# Nanobody edits at the interface with a Pseudomonas RICIN domain-containing protein

The target is a RICIN domain-containing protein from Pseudomonas.

Target sequence, possibly a single domain: MKPLKKFSDVPGPSVIIPEGVYKIYTHLTNINLISMTLTGAPPIVNLWHENTEPQSKWRITYEEKYEAHLIYNERAPSKSLFVADYSDVFVEKRPIIYRPPHFWAFKSAGDKDVYFIESMHNFHVLDVNGSNMADGTRIIAWPYKGSANQKFKLVRV

Starting nanobody, numbered sequentially along the chain: QVQLVESGGALVQPGGSLRLSCAASGFTFRNYIMRWYRQAPGKEREWVAAILPGTGRTTYEDSVKGRFTISRDDARNTVYLQMNSLKPEDTAVYYCAAREGRVIGGIIYRGDTDHWGQGTQVTVSS

Modelled complex:
């Protein structure tokens, strides 16, 4: 059973991100970014050092009907970020009939271009697991704590 | 303090046209995301169209694209829905909705509260 929260506990304000392609950096360092793995079925998301590869670039779109964002990967343009189970984050094609796990809200974290990236399925936020800054550290979706490892800086490319 | 009043709903024949208006008061209109919804008998309310503050970007539900046009007049605090080529399935109560959307540096900061009008009935006779 997956009880959906009725309410987010992530503080606002909620924002609409201009559609475009972005690098998404952990606010722990502002220089390490999130990247889709090249393997896995489905691929996952890891923290990685600065680079210009397509798997490290994310096309953010906004669907007005649902008041929600999708976060597509540039290496696999039909695949978008989604939450499975409690905390697992993957990149996959969104199913026609099951959309909320692929929907995200961006909530200002105070600093310019820094956000909490919140799942609209379970209201968990993207999280650098254990605040570990090493390449290969998994990006997960975790209950809101407001800690620096849950804050991400968007840079338009 | 926010008030939204829709008008312009009428009975119209298929293929006809109708323009809905939503007059707003009690807020700084130019800072608001304005949206139209509709609700047919026995159905859930559905989103129809939206117009963003700042850029004025418009978006539409697929079933109304090319037939409906949303627009805003910030000087008159009014949002419009021009409906052309009307079909019986467009029959519904149409609602105007507003949500704060302050634009800072190209980012729209959304408020948490939707404000709704009372609705205006559109009937397209078959």
């Amino acid at each position: 059973m997956k009880p959906l929260k009725k309410f987010s506990d992530v503080p606002g304000p909620s924002v609409i991100i201009p559609e475009g392609v972005y690098k998404i950096y952990t606010h722990l360092t502002n220089i390490n970014l999130i990247s889709m793995t090249l393997t896995g079925a489905p691929p996952i998301v890891n923290l990685w050092h600065e680079n210009t590869e397509p798997q490290s670039k994310w096309r953010i779109t906004y669907e007005e009907k649902y008041e929600a964002h999708l976060i597509y990967n540039e290496r696999a343009p039909s695949k978008s970020l989604f939450v499975a189970d409690y905390s697992d984050v993957f990149v996959e094609k969104r199913p026609i009939i099951y959309r909320p796990p692929h929907f995200w809200a961006f909530k200002s974290a105070g600093d310019k271009d820094v956000y909490f990236i919140e799942s609209m399925h379970n209201f968990h936020v993207l999280d650098v697991n254990g605040s570990n800054m090493a390449d290969g550290t998994r990006i997960i979706a975790w209950p809101y704590k407001g800690s620096a490892n849950q804050k991400f800086k968007l840079v338009r490319v | 303090q926010v008030q939204l009043v829709e008008s312009g709903g009428a009975l119209v024949q298929p293929g006809g046209s109708l323009r809905l208006s939503c007059a707003a008061s009690g807020f700084t209109f130019r800072n608001y995301i304005m949206r139209w919804y509709r609700q047919a008998p026995g159905k859930e309310r559905e989103w129809v169209a939206a117009i963003l503050p700042g850029t004025g970007r418009t978006t539409y539900e697929d079933s109304v694209k090319g037939r409906f046009t949303i627009s805003r007049d910030d000087a008159r605090n009014t949002v419009y829905l021009q409906m052309n080529s009307l079909k019986p399935e467009d029959t519904a109560v149409y609602y105007c909705a507003a949500r704060e959307g302050r634009v800072i540096g190209g980012i729209i900061y959304r408020g948490d509260t939707d404000h709704w009008g009372q609705g205006t009935q559109v009937t397209v006779s078959s």

All structures and binding effects described here are predicted by computation, not measured in a laboratory.

## Charged contacts and the CDR3 backbone

The first variant combines the binder edits R57->P in CDR2 and R110->Y in CDR3, and is predicted to bind far less tightly than the starting design. Originally, R57 forms a salt bridge with target E19, while R110 forms one with target E67 and hydrogen bonds to target S14 and Y62. The variant cannot be placed reliably on the target. Losing positive charge beside these glutamates is a plausible cause, but the effects of the two edits cannot be separated.

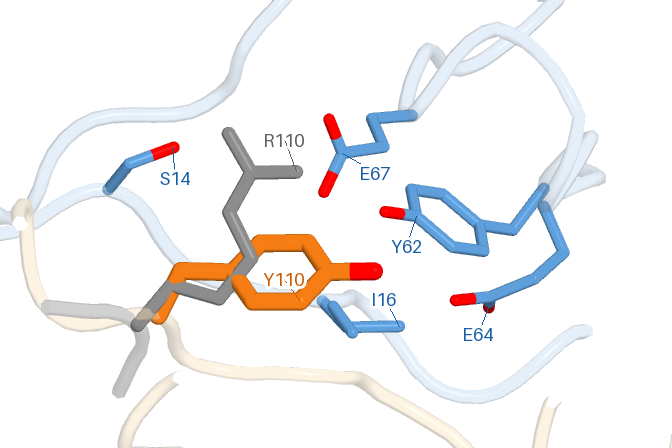
R110->Y overlaid on the earlier pose near target S14, I16, Y62 and E67, with the old side chain gray, the new one orange and target residues blue. Each close-up shows one of several predicted models, with close polar atoms joined by dashes; the text counts only contacts that most of the models share.

R35->N, in the binder's CDR1, appears highly detrimental to predicted binding. R35 forms salt bridges with target E64 and E67, and with asparagine there no dependable binding arrangement emerges. The short, neutral amide presumably cannot replace a long, positive side chain against this acidic patch.

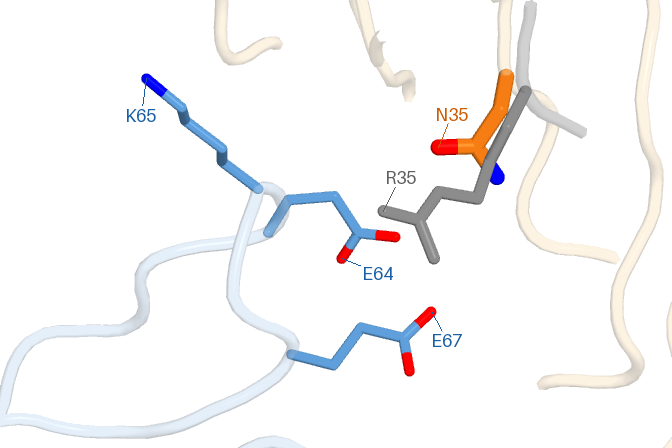
R35->N beside target E64, K65 and E67.

Introduced into the starting design, which is still the current lead, I108->P produces a large loss in computed binding. Binder I108 rests against target I16, and their backbones are hydrogen bonded. The variant's position is uncertain, but proline lacks an amide hydrogen and restricts the backbone, so it probably disrupts this pairing.

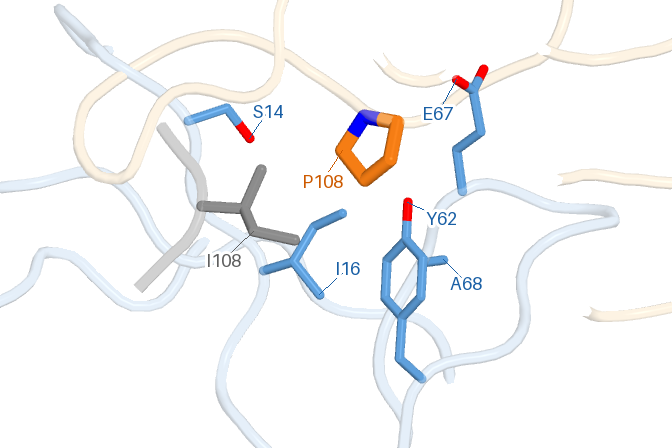
I108->P overlaid on the earlier pose near target S14, I16 and Y62.

## CDR3 along the target loop

I107->V probably leaves the binder holding the target more tightly, according to the prediction. At this binder position, both isoleucine and valine touch target V15 and P18, so the contacts do not explain the gain. The smaller side chain may simply sit more comfortably against the nonpolar loop. This variant becomes the current lead.

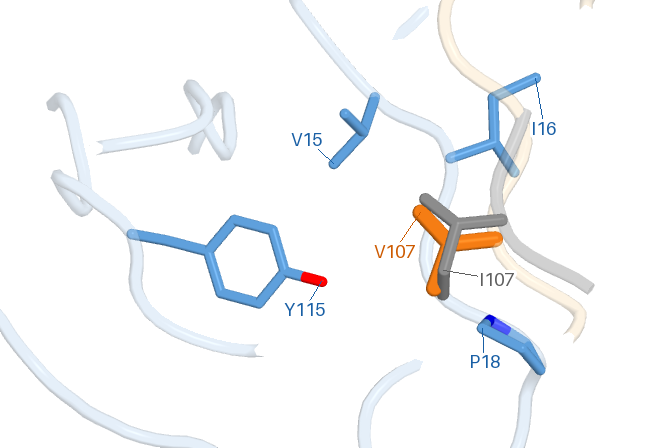
I107->V beside target V15, I16, P18 and Y115.

I108->V appears inconsequential for modelled binding. Valine preserves both the backbone hydrogen bond and the nonpolar contact with target I16, although binder R110 no longer nestles against target S14. The extra carbon of isoleucine seems to matter little, and the current lead keeps I108.

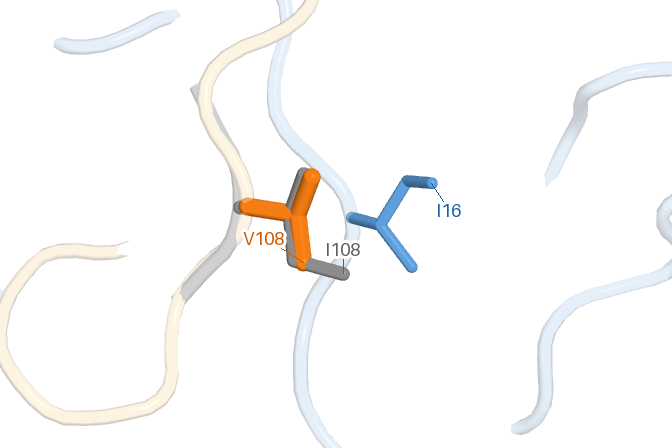
I108->V beside target I16.

Made together in the current lead, I108->M and Y109->Q produce a large predicted loss in binding. Methionine maintains the interactions with target I16, but where binder Y109 covers target P13 and V15, glutamine reaches only P13. Elsewhere, binder T59 meets target E64, binder R57 loses its close packing with target E19, and binder D114 approaches the like-charged target E67. Reduced nonpolar coverage and charge repulsion may both contribute, though neither edit is tested alone.

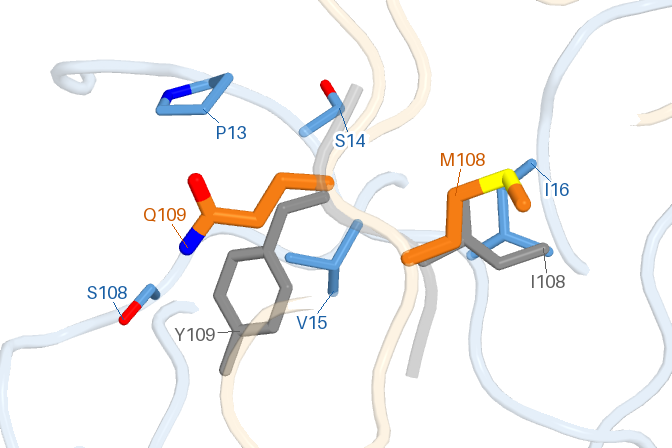
I108->M and Y109->Q beside target P13, S14, V15 and I16.

## CDR1 at the acidic patch

With R35->Y, the binder is expected to hold the target far less tightly. In the current lead, R35 lies against target E64 and E67, forms salt bridges with them and hydrogen bonds to the E64 backbone. The tyrosine variant yields no trustworthy complex. Since a large neutral residue fares poorly, as a small one does, the positive charge is probably what matters.

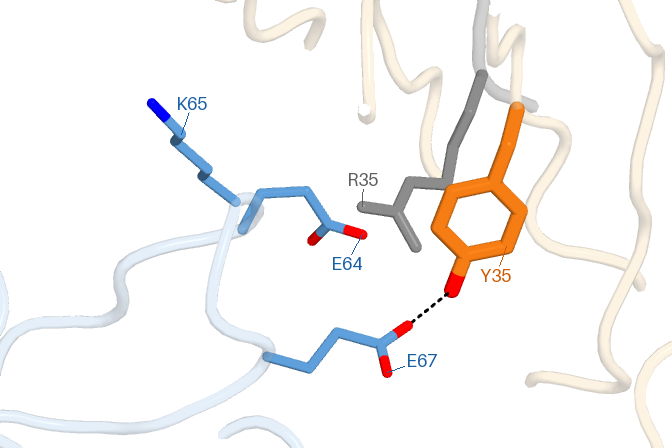
R35->Y beside target E64, K65 and E67.

## CDR3 around target V15

Y109->W appears detrimental to computed binding. Tryptophan retains the binder tyrosine's contacts with target P13 and V15 and extends to target S108. These contacts do not account for the loss, although the larger ring may fit the surface less well.

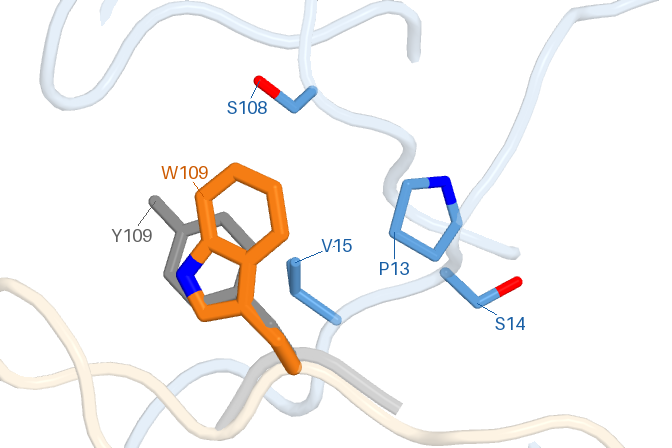
Y109->W beside target P13, S14, V15 and S108.

Introduced into the current lead, V107->Y with I108->V produces a steep drop in predicted binding. Binder Y107 adds target I17 to the existing contacts with V15 and P18, and binder V108 stays paired with target I16, while binder R57 no longer lies snugly against target E19. Because I108->V alone changes little, the bulky tyrosine is the likelier cause.

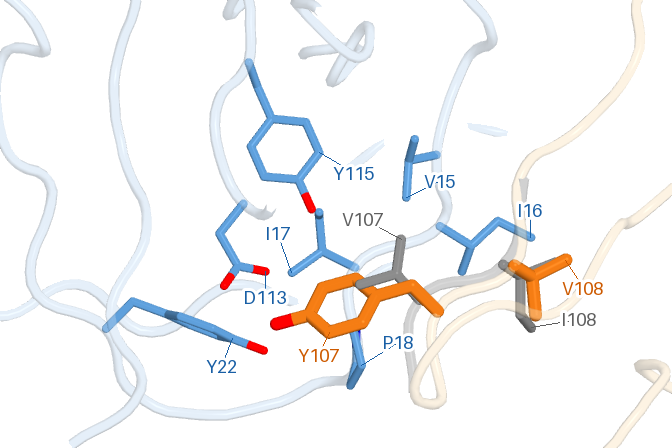
V107->Y and I108->V beside target V15, I16, I17 and P18.

## CDR2 and CDR3 around target Y62 and E64

Together, T59->K and R110->L are predicted to leave the binder more tightly bound. In CDR2, T59 only grazes target E64, whereas lysine lies along it, forms a salt bridge with target E19 and hydrogen bonds to the backbone of target Y62. In CDR3, leucine gives up arginine's salt bridge with target E67 and its side-chain hydrogen bonds, but keeps the backbone bond to target S14 and adds V15 to its contacts with S14 and I16. Binder Y37 also gains a hydrogen bond to target E67. The new charge pair, the wider nonpolar contact or both could be responsible, and both edits are carried forward.

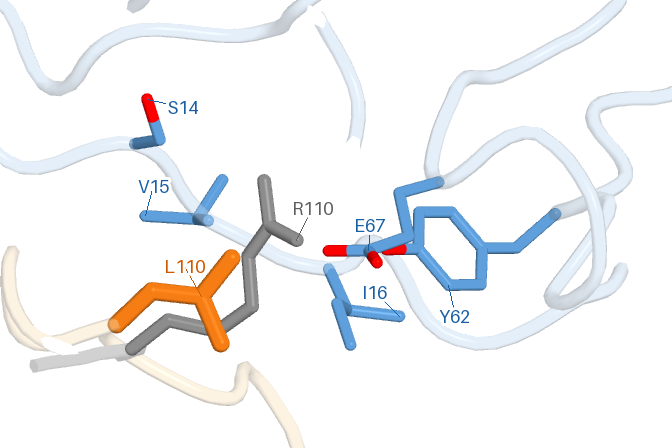
R110->L beside target S14, V15, I16, Y62 and E67.

L52->Y, in CDR2, appears beneficial to modelled binding. Binder L52 hardly reaches target E64, while tyrosine both leans against it and hydrogen bonds to it, as suits a ring tipped with a hydroxyl. This apparently outweighs the loss of salt bridges from binder E61 to target K65 and from binder R99 to target E67. Y52 joins the current lead.

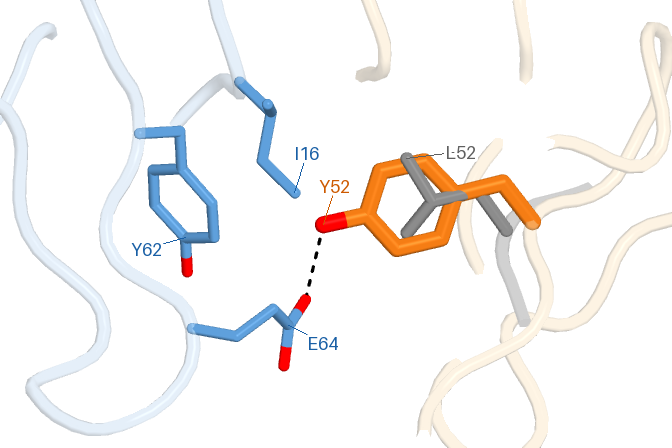
L52->Y beside target I16, Y62 and E64.

## CDR3 near target Y115

Placed in the current lead, V107->T produces essentially no net change in predicted binding. Threonine, similar to valine in size and branching, still touches target V15 and adds a hydrogen bond to target Y115, while binder Y109 loses contact with target P13. These changes may offset each other, and V107 is retained.

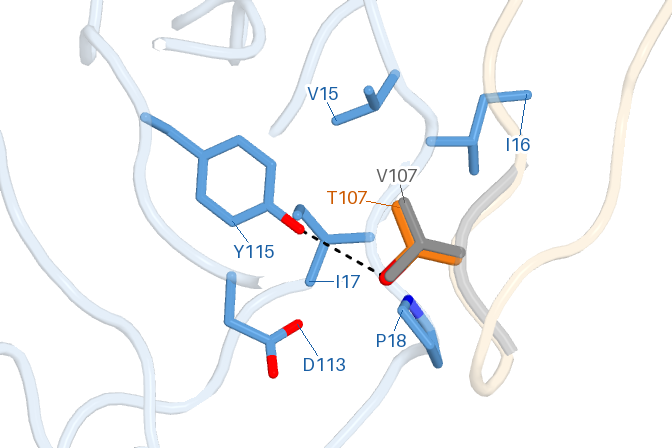
V107->T beside target V15, P18 and Y115.

V107->W probably leaves the binder far less tightly bound, as modelled. Beyond valine's contact with target V15, tryptophan reaches target I17 and P18 and hydrogen bonds to target Y115. However, binder K59 draws away from target E64, and binder Y109 from target P13. Accommodating the large ring may shift the binder enough to disturb the wider interface.

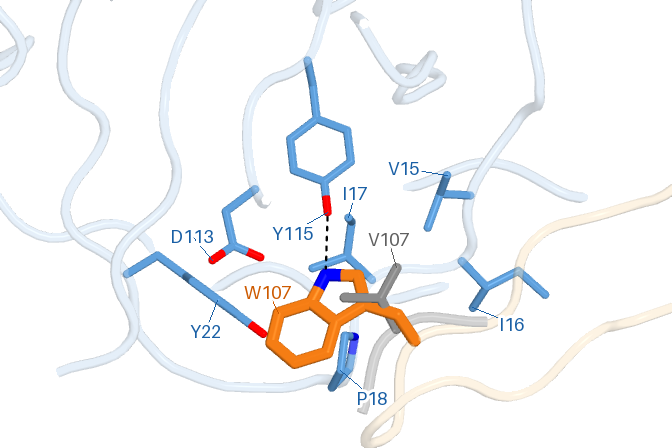
V107->W beside target V15, I17, P18 and Y115.

## The target loop and the neighbouring acidic patch

L110->S appears strongly detrimental to computed binding. Serine keeps the backbone hydrogen bond to target S14 but loses leucine's close fit against target S14, V15 and I16. Binder R99 regains its salt bridge with target E67, and binder D114 is no longer near that glutamate, yet these changes do not compensate. The nonpolar surface of leucine therefore seems important.

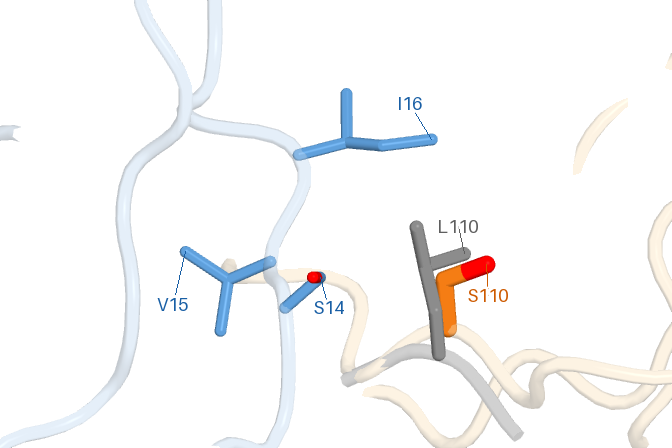
L110->S beside target S14, V15 and I16.

Introduced together into the current lead, R35->A and L110->N produce a large loss in expected binding. Before the edits, binder R35 pairs with target E64 and binder L110 covers target S14, V15 and I16. Afterwards, the binder's placement is too uncertain to assign contacts. Earlier variants suggest that removing either the charge or the nonpolar side chain could be costly.

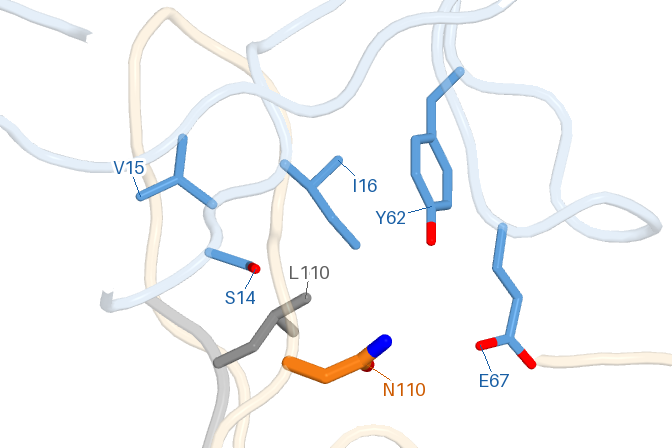
L110->N overlaid on the earlier pose near target S14, V15 and I16.

V107->H is predicted to leave the binder holding the target less tightly. Histidine keeps valine's contact with target V15, adds target P18 and hydrogen bonds to target Y115. Elsewhere, binder Y52 meets target I16 and binder R99 pairs with target E67, but binder R57 loses its salt bridge with target E19 and binder K59 its contact with target E64. As with the other rings at this position, local gains seem to come at the expense of CDR2 contacts.

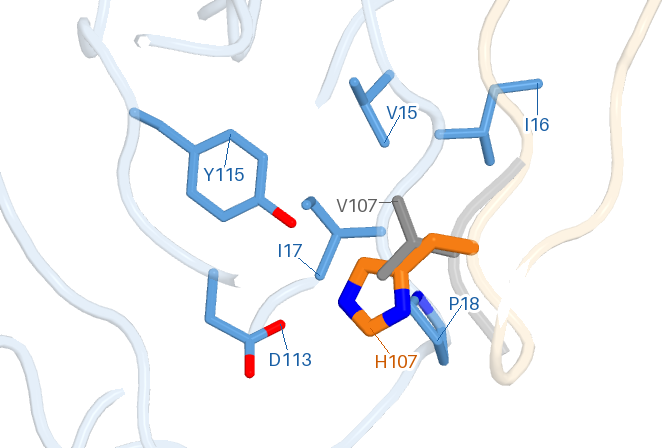
V107->H beside target V15, P18 and Y115.

## The whole interface

The best design overall carries I107->V, T59->K, R110->L and L52->Y. It is predicted to bind far better than the starting nanobody, and its interface is modelled with confidence.

Final sequence: QVQLVESGGALVQPGGSLRLSCAASGFTFRNYIMRWYRQAPGKEREWVAAIYPGTGRTKYEDSVKGRFTISRDDARNTVYLQMNSLKPEDTAVYYCAAREGRVIGGVIYLGDTDHWGQGTQVTVSS

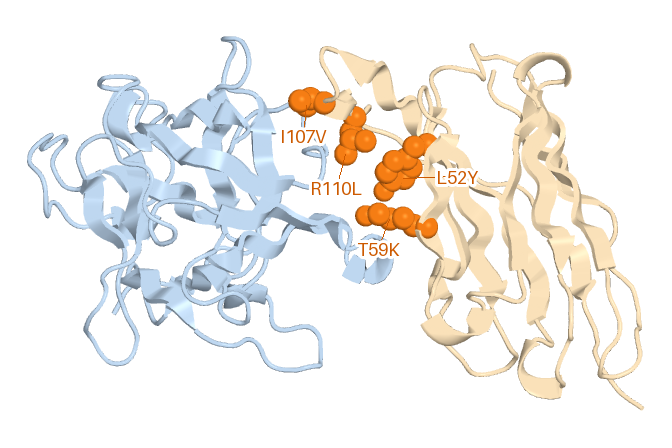
The final complex, with the target pale blue, the binder pale orange and the side chains that differ from the start as orange spheres.

The predictions favor a binder that meets the target's glutamates with positive charges and hydrogen bond donors. Binder R35 and Y52 engage target E64, binder R57 and K59 pair with target E19, and binder Y37 hydrogen bonds to target E67. Binder W47 and A50 also lie against target E64, though no variant tests them.

Along the target loop from P13 to P18, the predictions favor backbone pairing supported by well-fitted, mostly nonpolar side chains. In the binder, this means a small branched residue such as valine or threonine at 107, isoleucine or valine at 108, tyrosine at 109, and leucine at 110, whose gain over arginine is seen only alongside K59. They disfavor neutral replacements for R35, rings at 107, proline at 108, tryptophan at 109 and small polar residues at 110. Larger side chains at 107 and 109 touch more of the target, yet are predicted to weaken binding.